Engineer: The target is a RimJ/RimL family protein N-acetyltransferase from Chitinophagaceae: MKTITETPQLQLRTFSADDDAFVLSLLNTPSWLKYIGDRKVKTLKDAQRYIMNSLLRLYKDQGYGAWVVVLKETEQPIGICGLFKRRYLEHPDLGFAFLPDAEGKGYAYEASVAALEYSQRQLHLPMIYAITHPENRRSGRLLTRLGFNQHGTIQPAGESEPLLLFKKLLFEGWK

The starting minibinder is: QSAAEELGVHLKWLFHILKKRNPNAKEFSADEIIELANKRSELKEFAEFIKKESSSSKISAEELKSLMDKFFEEFIKRNQ

Folding the sequences together gives this model.
């Protein structure tokens, strides 16, 4: 378990095996099921396998992944915010998802600003994508506030409808 | 965000990465510039530009900035 970055209220860290109950709760929220999809994680054992196979492996393979957002005040995980790599996108994409009682409090914005700064300064990425369902208007507004611009749509294999594609440049221009 | 903005960001990124990988170098390998540029679709035309414009296996930082300026200005003119 490693601290990635911190903010005044938040710590972003890698997953550990002890996050199984958090993963079980998060992946079964209504928002997750509607906008991200059912990962078939229904027991603590399922969550433990998901952590090992889908979360921890990516850190070693690519140097980034989903990060746990921990509220410093309670020391409890409240969501995720991190970087994902899709085979159909040339650059990583920012993703976030929070437990319902942590929504609407500015944590997604605060975590995302920190994740983007880390992406520029530590990962040296020139740009980042983001993908969201058109109906997920909260995420779209958050992405706009973070300085992303909508750049058309994309429909990956297996999606029944197009998703909105956003992009953000992380470096200043040439001149 | 325009195509010119994206090109400019990727040129700045390429220069940054070259300096980071070679912190004390006064010159960069043309092959290294081309290799790194080819890893990004946004820079593939720049990689070809360097192949055609450079007569040397080594390119100074000042020469590279000049080549980037030339490429960027030609790109803007071409896409207006």
């Amino acid at each position: 378990m490693k601290t990635i970055t911190e903010t005044p209220q938040l710590q972003l860290r890698t997953f550990s095996a002890d996050d199984d109950a958090f993963v079980l709760s998060l992946l079964n929220t209504p928002s997750w099921l509607k906008y991200i999809g059912d990962r078939k994680v229904k027991t603590l054992k399922d969550a433990q396998r998901y952590i090992m196979n889908s979360l921890l492996r990516l850190y070693k393979d690519q140097g980034y992944g989903a990060w746990v957002v921990v509220l410093k005040e309670t020391e409890q995980p409240i969501g995720i915010c991190g970087l994902f790599k899709r085979r159909y996108l040339e650059h990583p994409d920012l993703g976030f998802a929070f437990l319902p009682d942590a929504e609407g409090k500015g944590y997604a914005y605060e975590a995302s600003v920190a994740a983007l700064e880390y992406s520029q300064r530590q990962l040296h990425l020139p740009m980042i994508y983001a993908i969201t369902h058109p109906e997920n208007r909260r995420s779209g507004r958050l992405l706009t506030r973070l300085g992303f611009n909508q750049h058309g749509t994309i429909q990956p294999a297996g999606e029944s409808e197009p998703l909105l594609l956003f992009k953000k440049l992380l470096f200043e221009g040439w001149k | 965000q325009s195509a010119a903005e994206e090109l400019g960001v990727h040129l700045k990124w390429l220069f940054h990465i070259l300096k980071k990988r070679n912190p004390n170098a006064k010159e960069f390998s043309a092959d290294e510039i081309i290799e790194l540029a080819n890893k990004r679709s946004e820079l593939k035309e720049f990689a070809e530009f360097i192949k055609k414009e450079s007569s040397s296996s080594k390119i100074s930082a000042e020469e590279l900035k000049s080549l980037m300026d030339k490429f960027f200005e030609e790109f803007i003119k071409r896409n207006q």

Analyst: All structures and binding effects here are computed predictions, not measurements.

Engineer: Rate K12Y/E42D/M68S in the binder: helps, hurts, or neutral?

Analyst: Hurts badly, by prediction. Originally, binder K12 forms a salt bridge with target E172 and joins M68 against target W174, while binder E42 hydrogen-bonds to target H91. The mutant has no reliable modelled placement, so contacts cannot explain the drop.

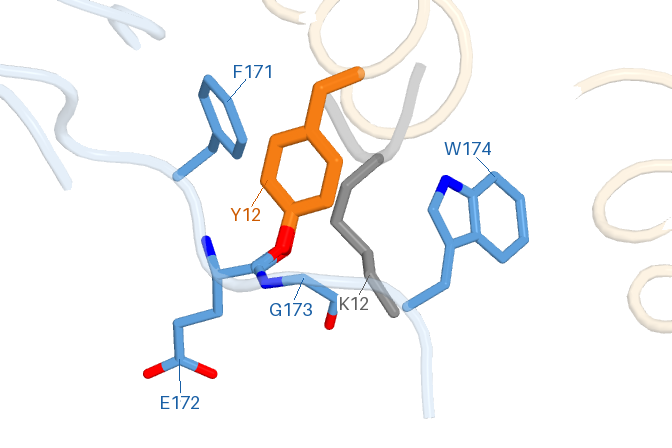
K12Y beside target F171, E172 and W174, with the old side chain gray, the new one orange and target residues blue. Each close-up shows one of several predicted models, with close polar atoms joined by dashes; only those that persist from model to model count as bonds in the text.

Engineer: Does K12G/H16E bind better or worse than the start?

Analyst: Far worse, as modelled. Glycine loses the salt bridge to target E172 and only grazes W174, while binder E16 still meets target F171. Binder D69 also loses its salt bridge to target K175. Glycine may weaken helix 1, but neither mutation is isolated.

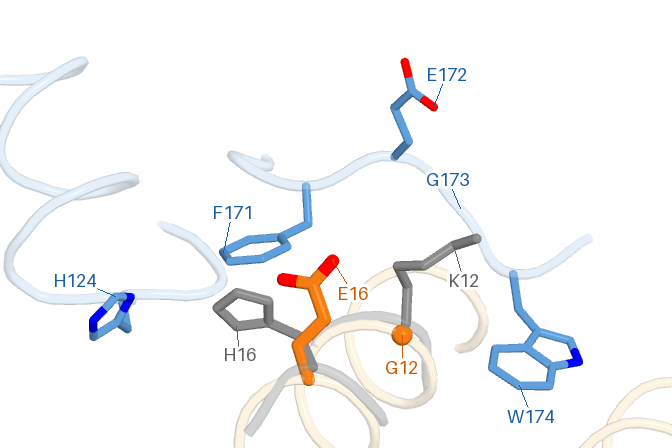
K12G/H16E with target H124, F171, E172 and W174.

Engineer: Could V9A/K12L/F72Q cost the binder some grip?

Analyst: Yes, the predicted grip loosens sharply. A9 still touches target L169 and F171, L12 trades target E172 for F171, and Q72 stays against target W174. Smaller or more polar side chains may cover these hydrophobic residues less well.

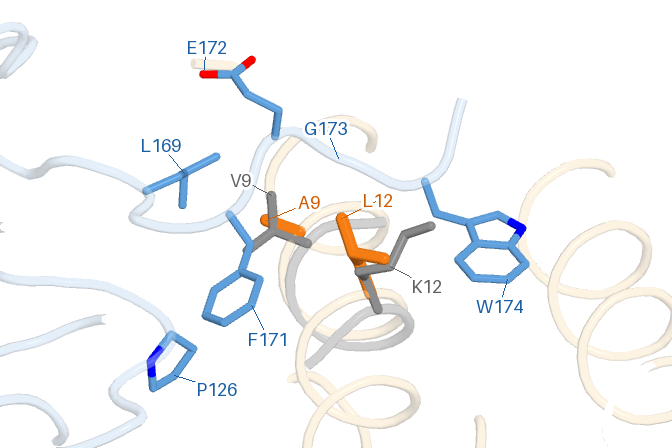
V9A/K12L with target L169, F171, E172 and W174.

Engineer: Say what Q1E/V9P/D69R does to the interaction.

Analyst: It greatly loosens the predicted interaction, leaving no dependable pose. Proline could distort helix 1 where V9 meets target L169 and F171, and arginine could repel target K175, the salt-bridge partner of D69.

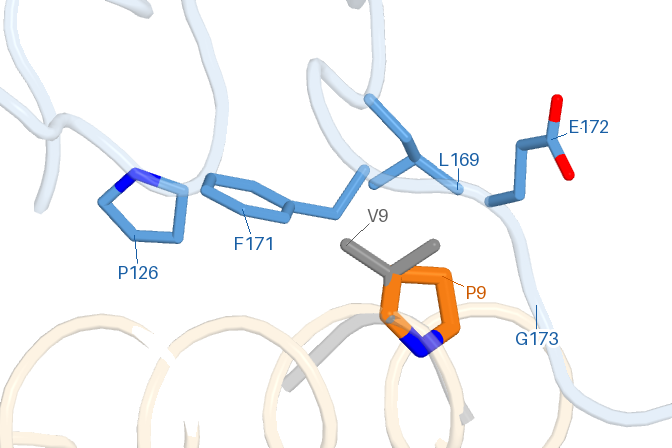
V9P with target P126, L169 and F171.

Engineer: How does E42K rate?

Analyst: Neutral, by prediction, so the start remains the current lead. This binder loop residue no longer puts a like charge beside target E90, but it loses its hydrogen bond to target H91. Those effects may cancel.

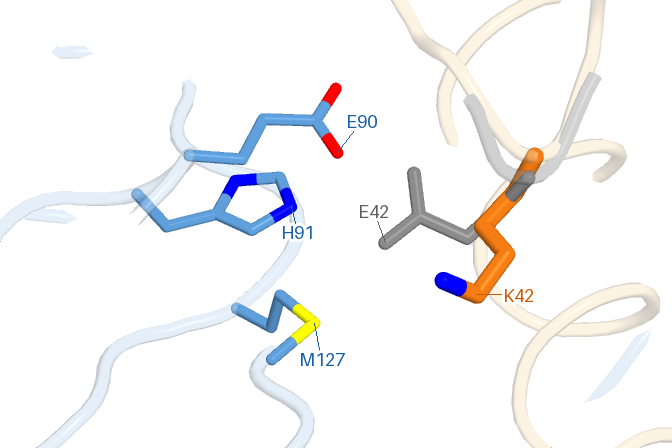
E42K with target E90, H91 and M127.

Engineer: Is binding better or worse with G8N/K12V/K39R?

Analyst: Predicted binding is much worse, with no trustworthy placement. Binder G8 makes a backbone-to-backbone hydrogen bond with target W174, and a side chain might crowd that approach. Valine also removes K12's charge, so the cause is unresolved. K39, in helix 2, only brushes target E90 beforehand.

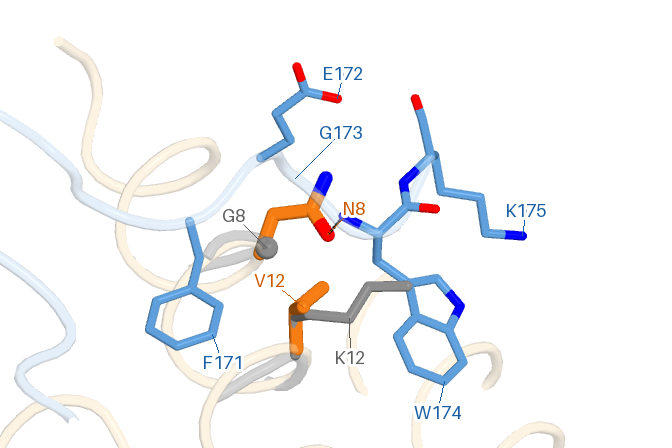
G8N/K12V with target E172, G173 and W174.

Engineer: Could Q1M weaken the hold?

Analyst: No, the modelled hold stays about the same. At the binder's N-terminus, methionine keeps target L169 and adds K167 without evident benefit, so it isn't kept.

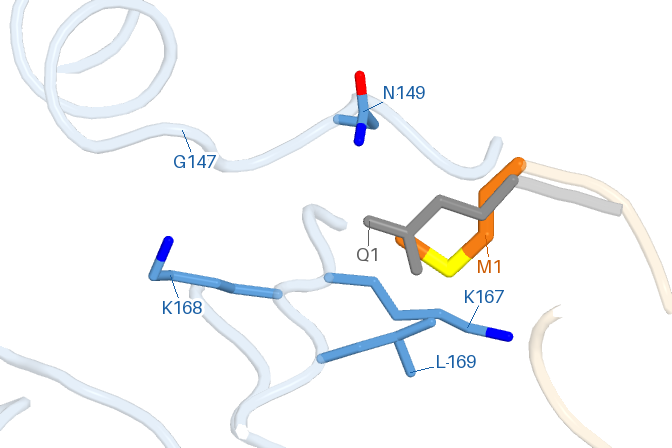
Q1M with target K167 and L169.

Engineer: What does K12Q/I17M/R40H do to the interaction?

Analyst: It tightens the predicted interaction and becomes the current lead. Q12 lies against target E172 and W174 without the salt bridge, so that charge pair is dispensable here. M17 keeps target H124, and loop residue H40 adds target H91 to P126. That added packing may help, though no single mutation can take the credit.

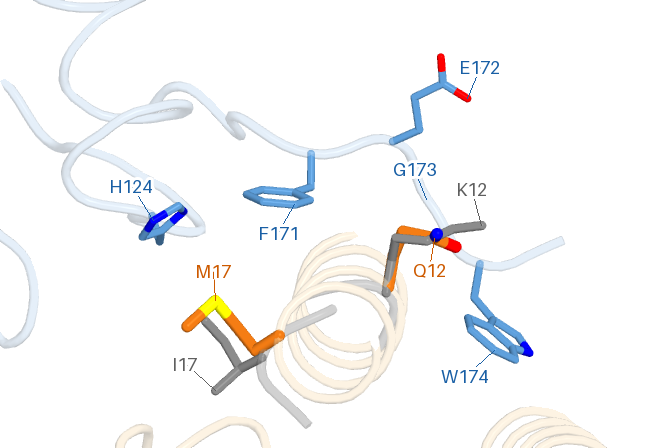
K12Q/I17M with target H124, E172 and W174.

Engineer: Does H10N help, hurt, or neither?

Analyst: It hurts predicted binding. Histidine on helix 1 rests against target P126 and M127, whereas asparagine reaches only P126. The ring probably supplies useful surface.

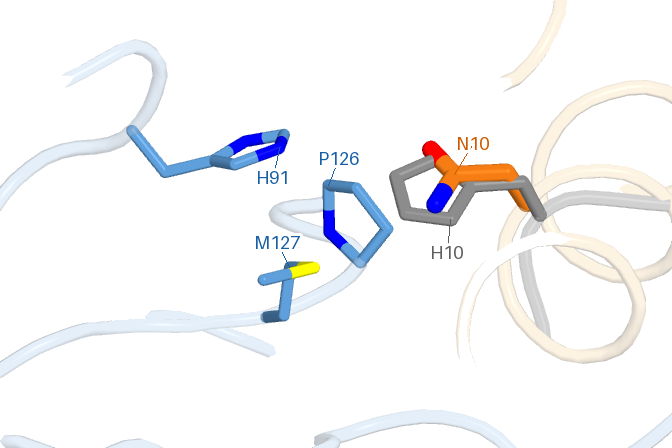
H10N with target H91, P126 and M127.

Engineer: Tell me whether W13V binds better or worse than the current lead.

Analyst: Far worse, as computed. Valine still touches target P126 and F171 but loses tryptophan's hydrogen bond to the target H124 backbone. Binder H16 also loses target F171, and binder H40 loses target H91. Gains elsewhere don't compensate, suggesting that the indole's bulk and NH donor matter.

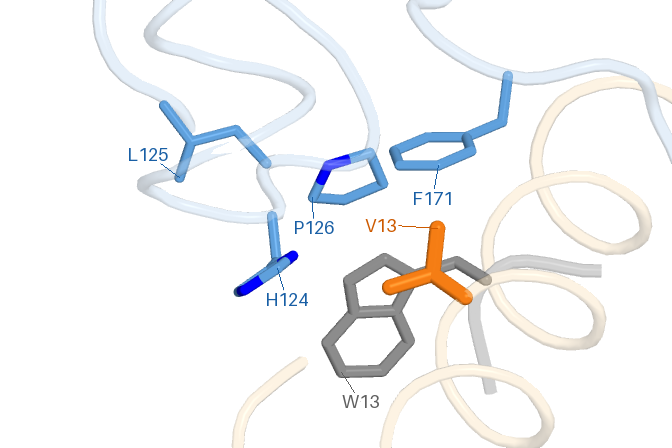
W13V with target H124, P126 and F171.

Engineer: Could K20Y/M68A cost some grip?

Analyst: No, the predicted grip tightens, making this the current lead. Y20 keeps contact with target H124, and A68, on helix 4, with target W174. Binder F15 now meets W174, and binder H16 hydrogen-bonds to H124, although Q12 leaves target E172. Tyrosine may suit the histidine ring, or alanine may let W174 settle differently.

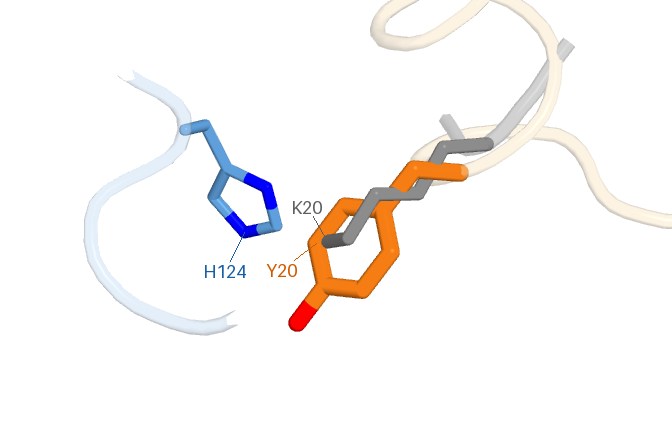
K20Y with target H124.

Engineer: Say how V9Q/W13L affects the interaction.

Analyst: It loosens the modelled interaction greatly, and the pose shifts. Q9 gains a hydrogen bond to the target F171 backbone, but L13 cannot make the one to H124. Binder E6 loses its salt bridge with target K167. Losing tryptophan is a plausible cause, given W13V.

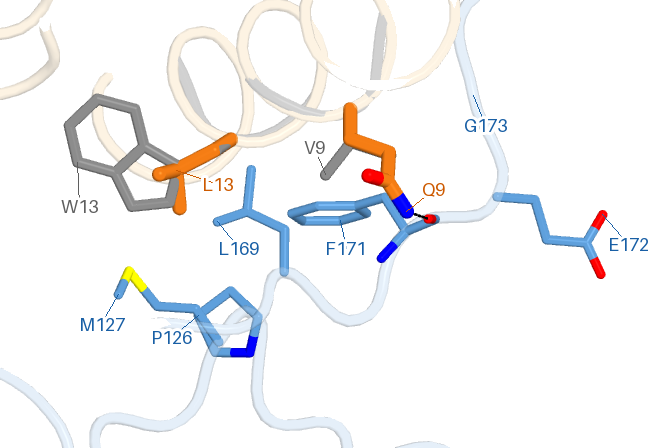
V9Q/W13L with target P126, M127, L169 and F171, the old binder laid onto the new pose.

Engineer: Rate H10F: helpful, harmful, or neutral?

Analyst: Helpful, by prediction, and it becomes the current lead. Phenylalanine keeps target P126 and M127 and also reaches H91. A larger, nonpolar ring seems to cover this patch better, consistent with asparagine's decline.

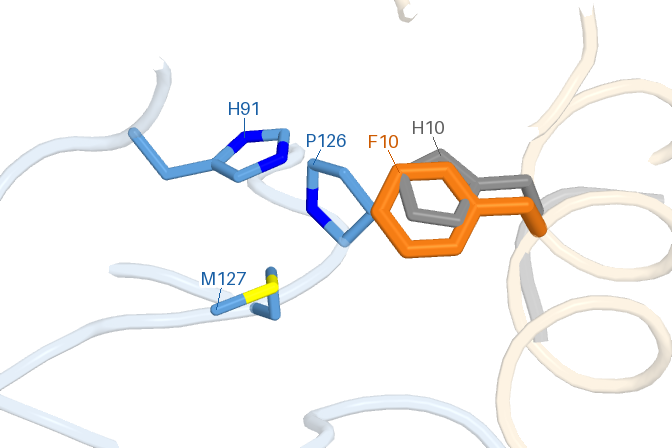
H10F with target H91, P126 and M127.

Engineer: Does Q1P/F10V leave binding better or worse?

Analyst: Worse, as predicted. P1 adds target K167 to L169, but V10 loses target H91 and scarcely reaches P126 and M127. The missing ring is the likelier cause, though proline may contribute.

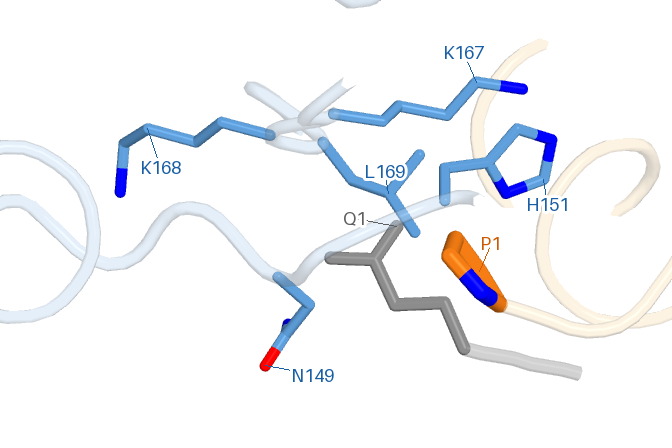
Q1P with target K167 and L169.

Engineer: Might E6R/W13L loosen the grip?

Analyst: Yes, the expected grip falls steeply, and no reliable pose emerges. Arginine puts a positive charge where E6 pairs with target K167, while leucine cannot donate the hydrogen bond to target H124. Either could be responsible.

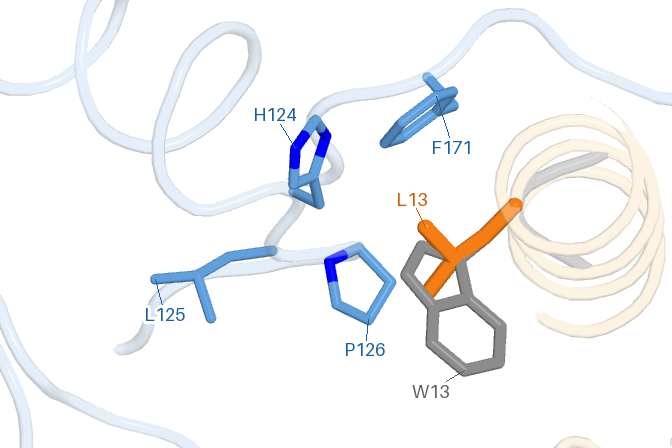
W13L with target H124, P126 and F171, the mutant laid onto the earlier pose.

Engineer: What does V9I/F15G/D69E do?

Analyst: It loosens the predicted interaction greatly. I9 keeps target L169 and F171 and adds E172. G15 loses target W174, and E69 touches that tryptophan without D69's hydrogen bond. Poorer enclosure of W174, or a helix made flexible by glycine, could explain it.

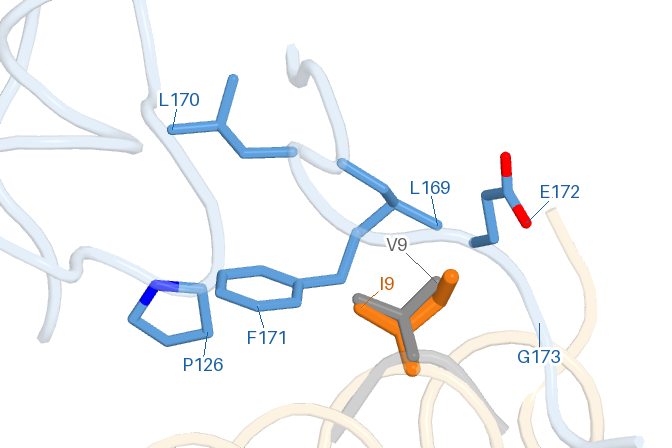
V9I with target L169, F171 and E172.

Engineer: Which design is best overall?

Analyst: The one carrying H10F/K12Q/I17M/K20Y/R40H/M68A, predicted to bind far better than the start: QSAAEELGVFLQWLFHMLKYRNPNAKEFSADEIIELANKHSELKEFAEFIKKESSSSKISAEELKSLADKFFEEFIKRNQ

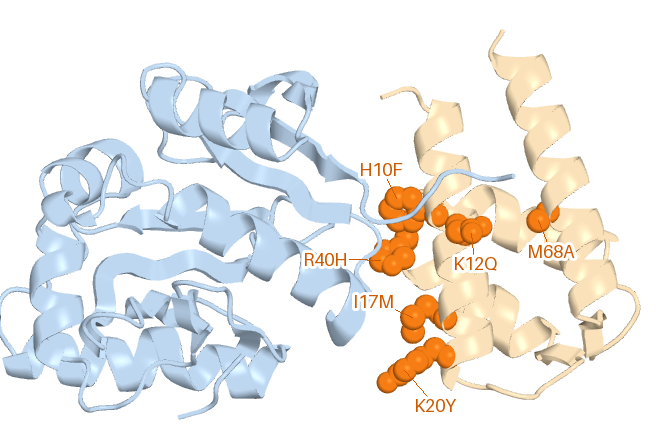
The final complex, target pale blue and binder pale orange, with side chains that differ from the start as orange spheres.

Engineer: What does this target want from a binder?

Analyst: The predictions favor aromatic side chains along binder helix 1. Single mutations support W13, which covers target P126 and F171 and hydrogen-bonds to the H124 backbone, and F10, which spans target H91, P126 and M127.

Less certainly, they favor hydrophobic V9 against target L169 and F171, acidic E6 opposite target K167, and H16, M17 and Y20 around target H124. Binder L11, F15, A68 and F72 give target W174 nonpolar surroundings, with D69 supplying a hydrogen bond. In the binder's loop, H40 lies against target H91 and P126, and S41 hydrogen-bonds to target E90.

They disfavor smaller, nonaromatic side chains at binder positions 10 and 13. New glycines or prolines in helix 1, and hydrophobic replacements at position 12, also look risky, although those appear only alongside other mutations.